# Reading a nanobody interface on a DUF1653 protein

The starting design is a 113-residue nanobody (VHH) that sits against the strands and neighbouring helices of a DUF1653 domain-containing protein from Adhaeribacter. All structures and binding effects here are computed, not measured.

Target: MTLYNFNKGSHQERTILIGQHGTFLADRPGNQYRVCLYHMGEFYAEAYYQVKNNRLELVRGFKNQEFLEPYLDKIILPDIC

Starting design: QVQLQESGGGLVQPGGSLRLSCAASGTLASIDLLGWYRQAPGKERELVASIDSDDNTLYAESVEGRFTISRDNVKNTLYLQMNSLKPEDTAMYYCRDIYSGSWGQGTQVTVSS

This is the structural model for those sequences.
Amino acid sequence: MTLYNFNKGSHQERTILIGQHGTFLADRPGNQYRVCLYHMGEFYAEAYYQVKNNRLELVRGFKNQEFLEPYLDKIILPDIC
Amino acid sequence: QVQLQESGGGLVQPGGSLRLSCAASGTLASIDLLGWYRQAPGKERELVASIDSDDNTLYAESVEGRFTISRDNVKNTLYLQMNSLKPEDTAMYYCRDIYSGSWGQGTQVTVSS
């Protein structure tokens, strides 16, 4: 599955695809959101849940690593001595 | 803090077109995720379209194929081209920096015969 095809789907289709193929990596607070980050193989996806009602407002895919920067200190990596 | 100001709203007949503009006080290219929202009377604000700094775009199902989000980083402006307007599109339209939560003041779009 490519980023292009993921983003061309509907909101409902992207929501289903995260459930089927996504591996949870981290979450972060956003303004009025809880934002969940998923690994989708060749790309990443974010799911934006409204804090007030837990409604999933936006599911978006991306490849640009700059969008990972808010999560970098939240992703747990194995220590290697 | 980016300040946002919408313009381009108005009264239009069904089937008509409008182009909304959102001027930013800061550098638009540095904003990671932008969106257009709308709020009809008695309803909550809903996301209509979003665009990220890599130009990945998403649309609500209700506007897919009729609305186009875009940005011009030289003019520092976010746009929403609205075609084939329906009475159901009547709402106050807002641009938003989704990551920071900053809203514009809104511009009214009314679709009526």

Numbering runs sequentially along each chain, not by an antibody scheme. In CDR1, D32 rests on target F67, and L33 on target Y48 and R60. In CDR2, D52 forms a salt bridge with target R60, while L58 lies against target N7, R14 and R60. In CDR3, R96 hydrogen-bonds to target Y33, and Y99 to target R60. Framework Y37 and L47 meet the target's strands.

Every substitution is in the binder, and each mutant is built from and compared with the working design, the best so far.

## L58N and Y99F

Q: Do L58N and Y99F improve predicted affinity?

A: Yes, predicted affinity improves, and this becomes the working design. N58 hydrogen-bonds to target R14, which leucine's side chain cannot do, and packs against target L58. F99 gives up tyrosine's bond to target R60, but leans on target F67 and bonds through its backbone to target N31. Either substitution could be responsible.

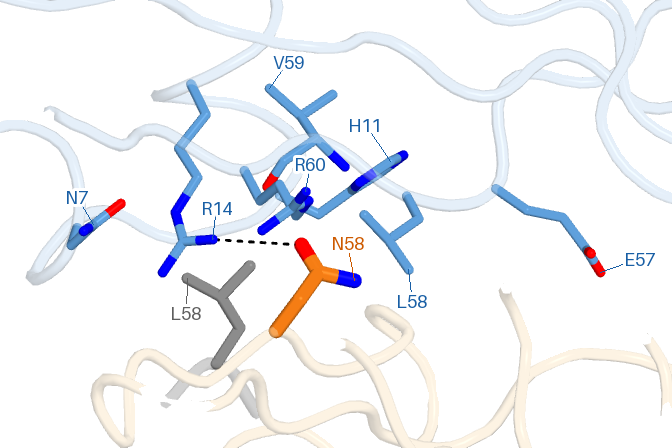
L58N near target R14 and L58, with the old side chain gray, the new one orange and target residues blue. These views use one predicted model apiece and draw its polar contacts as dashes; the discussion ignores those that don't recur across predictions.

## D32W and D52W

Q: Tell me if D32W and D52W compromise predicted binding.

A: Yes, it is badly compromised, and no reliable pose emerges. D32 lay against target F67, and D52 paired with target R60. Tryptophan cannot form that salt bridge, and the bulky rings may crowd the interface.

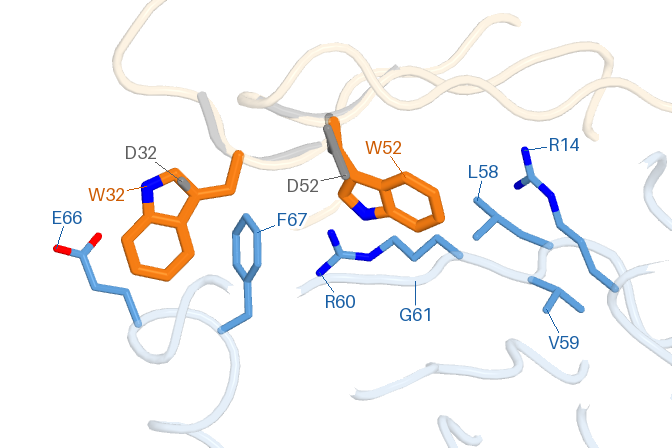
D52W and D32W, overlaid on the earlier pose, near target R60 and F67.

## S53F and S100T

Q: Do S53F and S100T leave predicted binding intact?

A: No, they impair it severely, leaving the pose uncertain. S53 only grazed target F67, and S100 target N31. Larger side chains may not fit, though such faint contacts explain little.

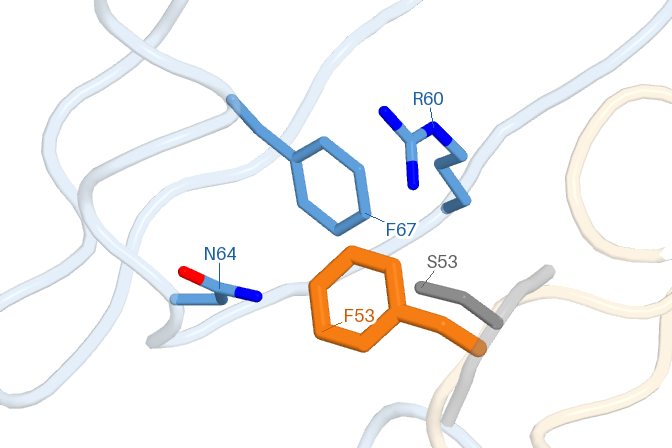
S53F, overlaid on the earlier pose, near target R60, N64 and F67.

## I31V, D54E and N56S

Q: True or false: I31V, D54E and N56S would cost some predicted binding.

A: True, much is lost in the prediction. Position 31 still lacks steady contact, and E54 only brushes the target, as D54 did. S56 keeps the hydrogen bond to target N7 and adds one to target R14. However, D52's salt bridge with target R60 disappears, which may outweigh that gain.

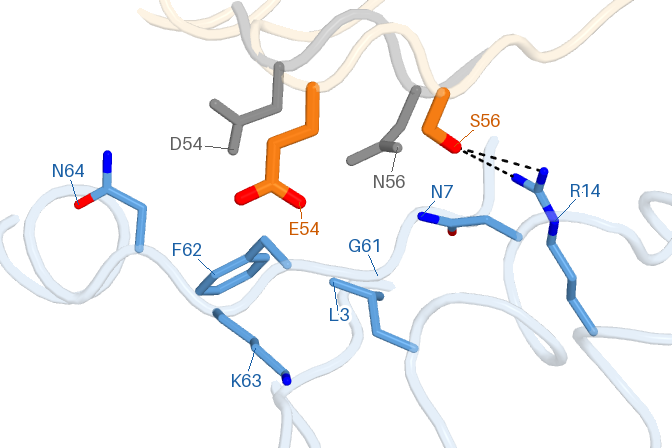
N56S and D54E near target N7, R14, K63 and N64.

## D32N, N56D and G101N

Q: Could you tell me whether D32N, N56D and G101N improve predicted affinity?

A: No, it drops sharply, with no dependable pose. D32 touched target F67, N56 bonded to target N7, and G101 skimmed target N31. Aspartate at 56 cannot donate a hydrogen bond as asparagine can, which is one possible cause.

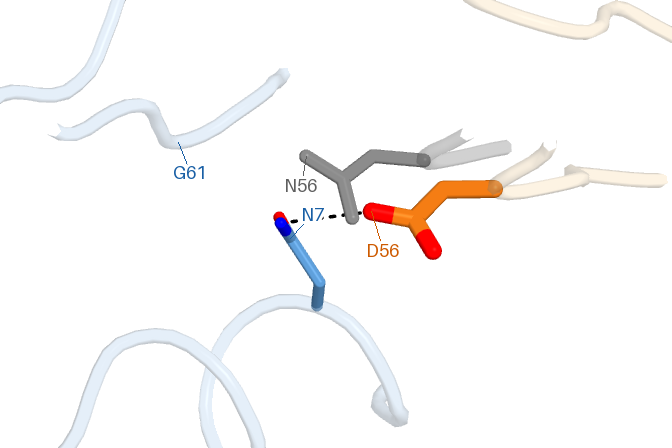
N56D near target N7 and G61.

## D55G and N58L

Q: Tell me whether D55G and N58L compromise predicted binding.

A: Yes, heavily, and the binder cannot be placed with confidence. D55 had no steady contact, though glycine may loosen CDR2. Restoring leucine removes the amide that bonded to target R14, suggesting that position 58 prefers a polar group.

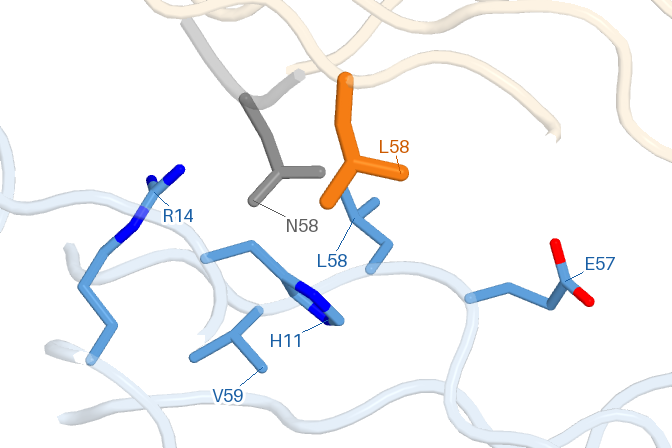
N58L near target H11, R14 and L58.

## D32F, T57L and G101E

Q: Do D32F, T57L and G101E leave predicted binding intact?

A: No, they greatly impair it. F32 reaches target R60 as well as F67, L57 keeps its backbone bond to target R14, and E101 still just grazes target N31. But F99 leaves target F67, and R96 and I98 lose their bonds to target N31. The new ring may displace CDR3.

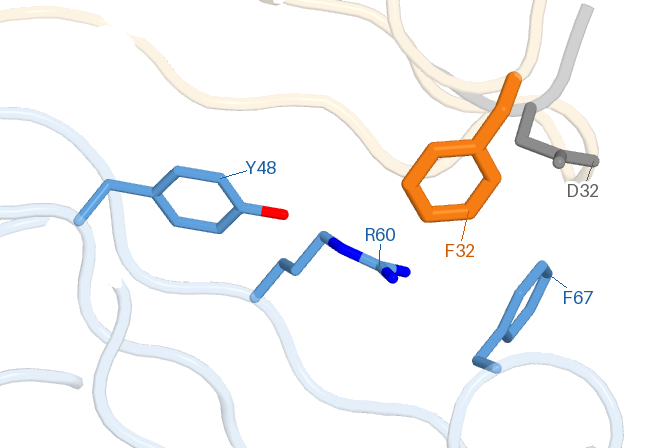
D32F near target Y48, R60 and F67.

## D52E, R96N and G101L

Q: True or false: D52E, R96N and G101L would sacrifice predicted binding.

A: True, the predicted loss is large and the pose unresolved. Glutamate keeps D52's charge but may be too long for the bridge to target R60. Asparagine probably cannot reach target N31 and Q32 as R96 did. Leucine adds bulk where G101 skimmed target N31.

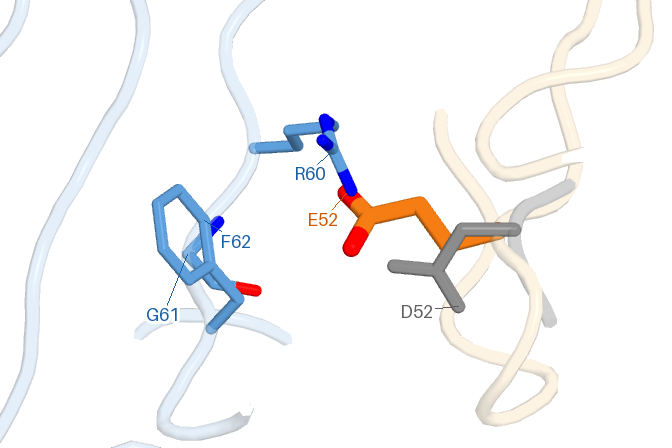
D52E, overlaid on the earlier pose, near target R60, G61 and F62.

## D32N and S100R

Q: Do D32N and S100R raise predicted affinity?

A: No, it falls steeply. N32 loosens the contact with target F67, and R100, like serine, hardly meets target N31. I98 loses its backbone bond to target N31, so the long arginine may disturb CDR3.

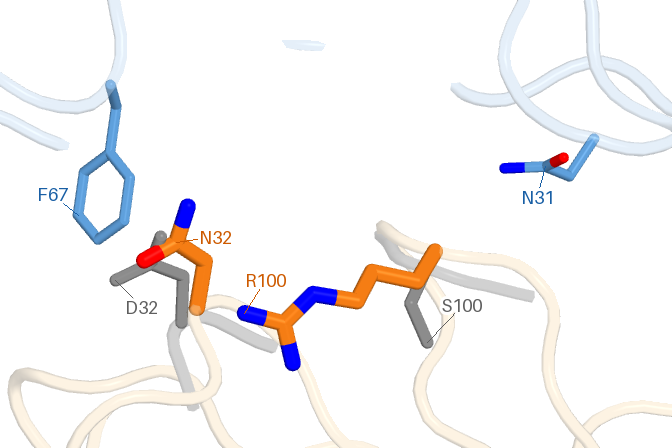
D32N and S100R near target N31 and F67.

## Y59A and I98L

Q: Tell me if Y59A and I98L compromise predicted binding.

A: Yes, severely. Position 59 still brushes target H11, and L98 keeps the backbone bond to target N31. F99, however, comes off target F67, perhaps because the differently branched leucine shifts its neighbour.

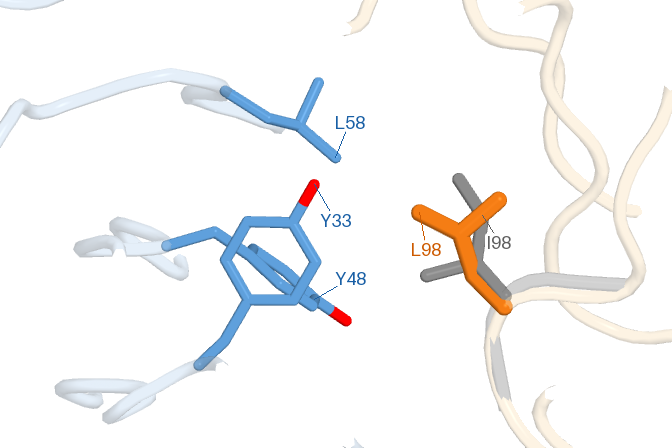
I98L near target Y33, Y48 and L58.

## S53N, R96G and I98V

Q: Does predicted binding stay intact with S53N, R96G and I98V?

A: No, it is greatly impaired. N53 loses serine's faint touch on target F67. G96 has no side chain to bond with target N31 and Q32, and V98 loses the backbone bond to target N31. F99 also releases target N31 and F67, suggesting that these CDR3 contacts support one another.

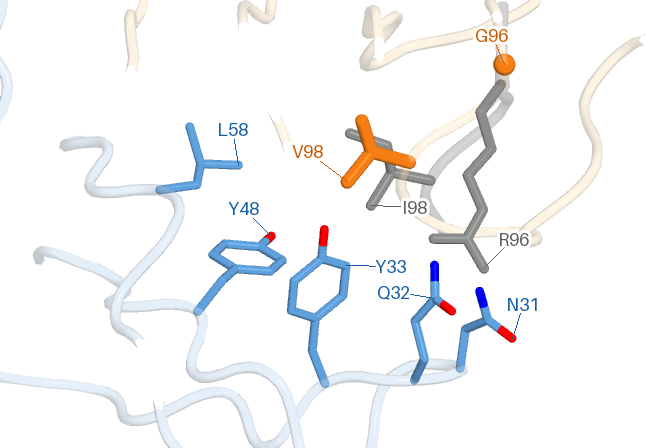
I98V and R96G near target N31, Q32 and Y33.

## D52N and F99H

Q: True or false: D52N and F99H would cost the binder predicted binding.

A: True, it loses a great deal in the model. Neutral N52 scarcely reaches target R60, and D32 takes over the salt bridge, apparently without compensating. The smaller, more polar H99 keeps its backbone bond to target N31 but moves from target F67 to Y48.

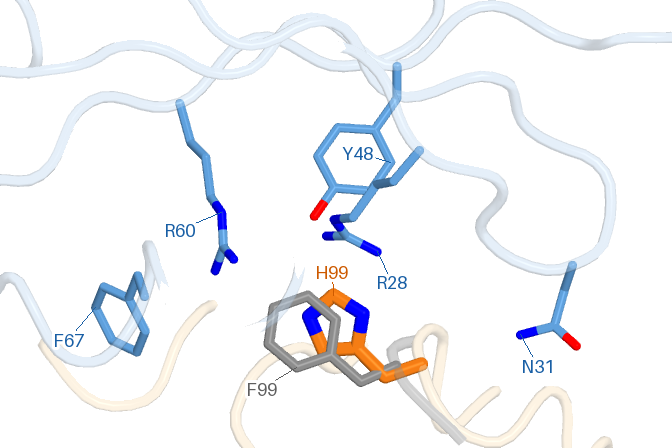
F99H near target N31, Y48 and F67.

## D32N, N56S and G101D

Q: Could you tell me whether D32N, N56S and G101D improve predicted affinity?

A: Yes, predicted affinity improves, and this becomes the working design. N32 leaves target F67, and hydrophobic I31 settles there instead. S56 packs against target N7 without asparagine's hydrogen bond, while D101 rests on target N31, which glycine only skimmed. D32N and N56S each appeared in poorer mutants, so the gain may come from D101 or from the combination.

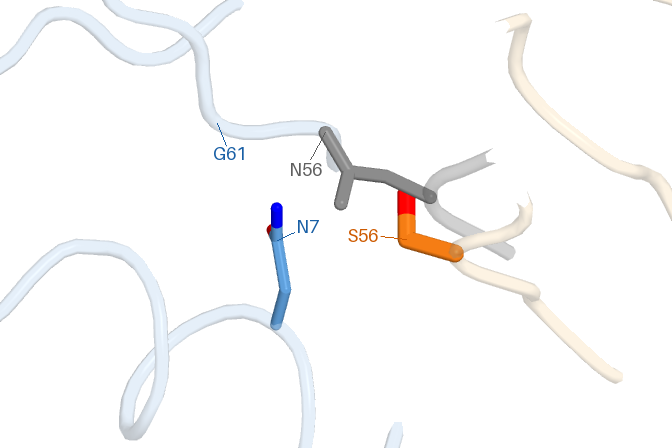
N56S near target N7 and G61.

## S30G, D54E and S100E

Q: Tell me whether S30G, D54E and S100E compromise predicted binding.

A: Yes, it is compromised. Position 30 still has no steady contact, E54 brushes target N64 instead of N7, and E100 gains only a faint touch on target N31. I31 comes off target F67 and S56 off target N7, which may contribute.

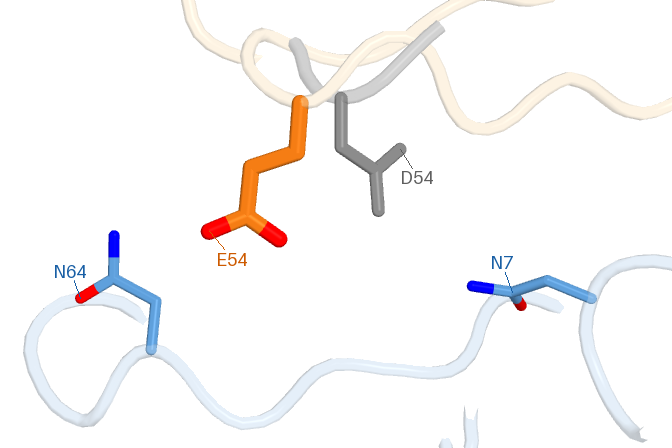
D54E near target N7 and N64.

## S30G and D54E

Q: Do S30G and D54E leave predicted binding intact?

A: Yes, it is essentially untouched, and the working design stays. G30 makes no steady contact. E54 now bonds to target N64 and packs against target F67, perhaps offset by S56 leaving target N7. The previous mutant differs only by S100E, which implicates that substitution in its loss.

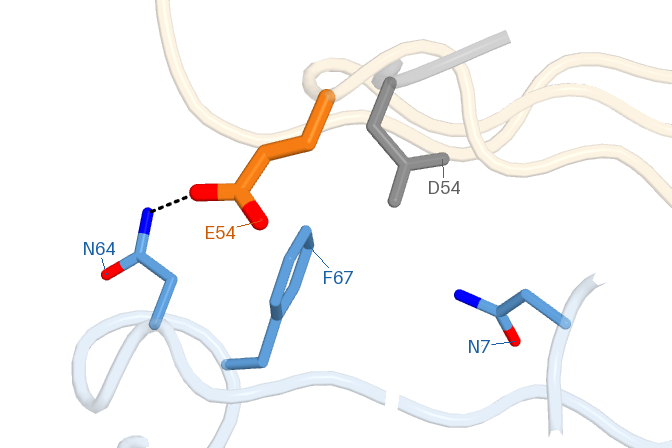
D54E near target N7, N64 and F67.

## I31V and S100E

Q: True or false: I31V and S100E would cost some predicted binding.

A: True, binding is predicted to weaken. The shorter V31 only grazes target F67, where isoleucine packed. E100, like serine here, has no steady contact, so any harm it does is probably indirect.

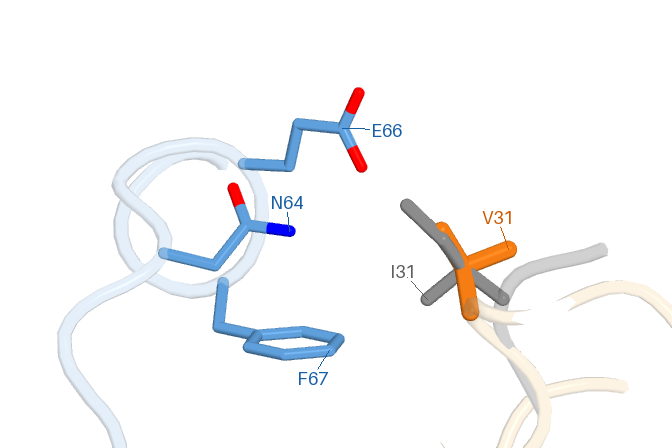
I31V near target E66 and F67.

## D54E and S100E

Q: Do D54E and S100E improve predicted affinity?

A: No, it drops sharply. E54 drifts from target N7 to brush F62, K63 and N64, and E100 skims target N31. I31 leaves target F67, and Y37 stops packing against target Y33. The contacts do not clearly explain why this fares worse than the version that also carries S30G.

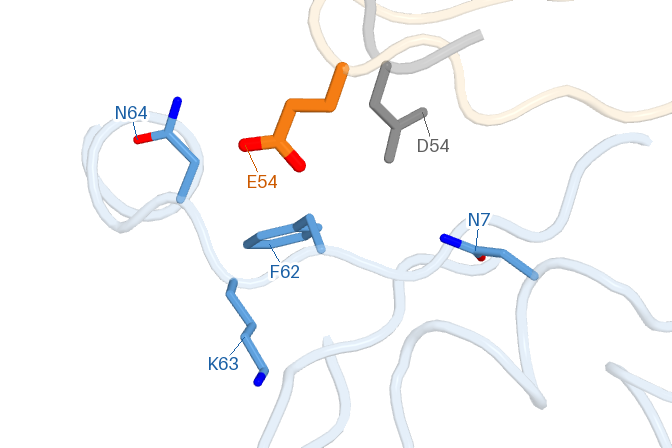
D54E near target F62, K63 and N64.

## N58K, R96L and D101L

Q: Tell me if N58K, R96L and D101L compromise predicted binding.

A: Yes, badly, and no trustworthy pose remains. In the working design, N58 bonds to target H11, and lysine would put positive charge near target R14 and R60. Leucine side chains cannot reproduce R96's bonds to target N31 and Q32, or D101's polar surface beside target N31.

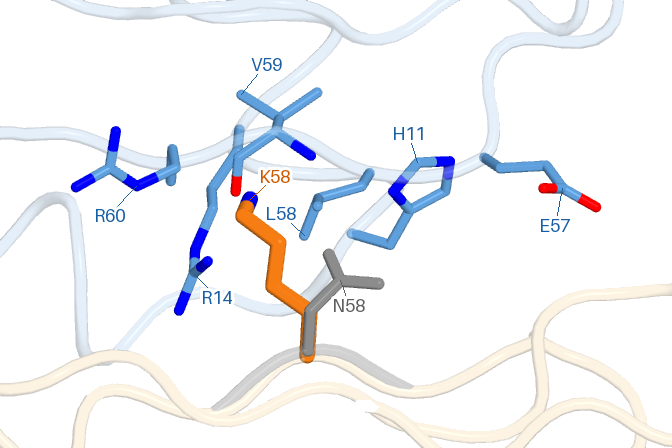
N58K, overlaid on the earlier pose, near target H11, R14 and R60.

## L33W, F99I and D101Y

Q: Do L33W, F99I and D101Y leave predicted binding intact?

A: No, they impair it severely, and the pose is undetermined. L33 rested on target L58 and D101 on target N31, where large rings may not fit. I99 removes the aromatic face that met target F67.

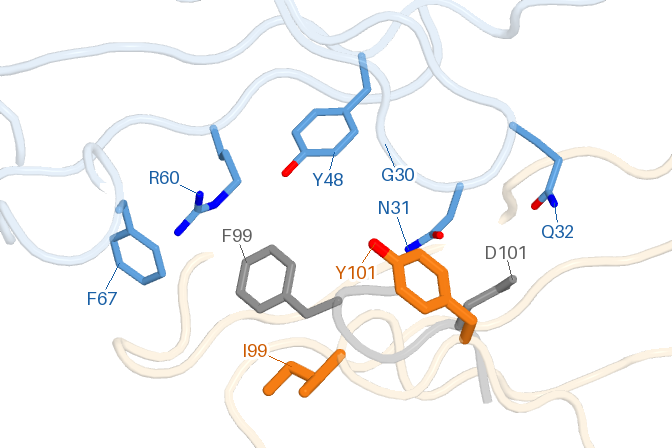
D101Y and F99I, overlaid on the earlier pose, near target N31, Q32 and F67.

## What this target wants

The best design carries D32N, N56S, L58N, Y99F and G101D. Its modelled interface is confident, and its predicted binding is far better than the starting design's.

Final design: QVQLQESGGGLVQPGGSLRLSCAASGTLASINLLGWYRQAPGKERELVASIDSDDSTNYAESVEGRFTISRDNVKNTLYLQMNSLKPEDTAMYYCRDIFSDSWGQGTQVTVSS

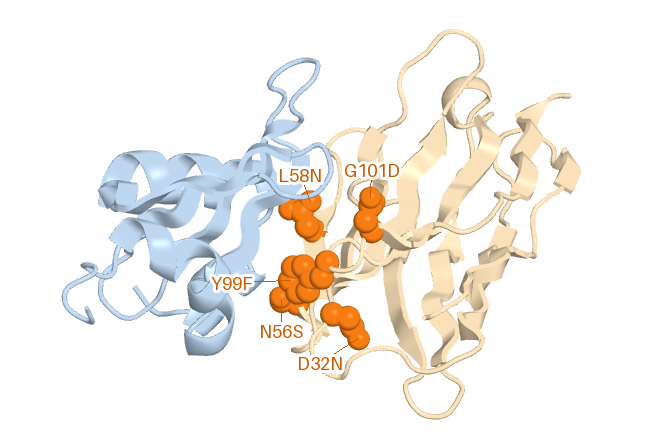
The final complex, with the target pale blue, the binder pale orange and side chains that differ from the start as orange spheres.

The predictions favor aspartate at binder position 52, paired with target R60, and a compact amide at 58, near target H11 and R14. They favor hydrophobic cover for target F67 from I31 and F99, and a small polar residue at 56 beside target N7. Around target N31 and Q32, they favor the long, hydrogen-bonding R96, backbone bonds from I98 and F99, and a short aspartate at 101. Framework Y37, E46 and L47, never varied, add contacts with target Y33, R55 and E57, respectively.

Most of these preferences are inferred from combined substitutions. With that caution, the predictions argue against replacing D52 or R96, enlarging S100, putting bulky rings at 32, 33 or 53, or pulling F99 away from target F67.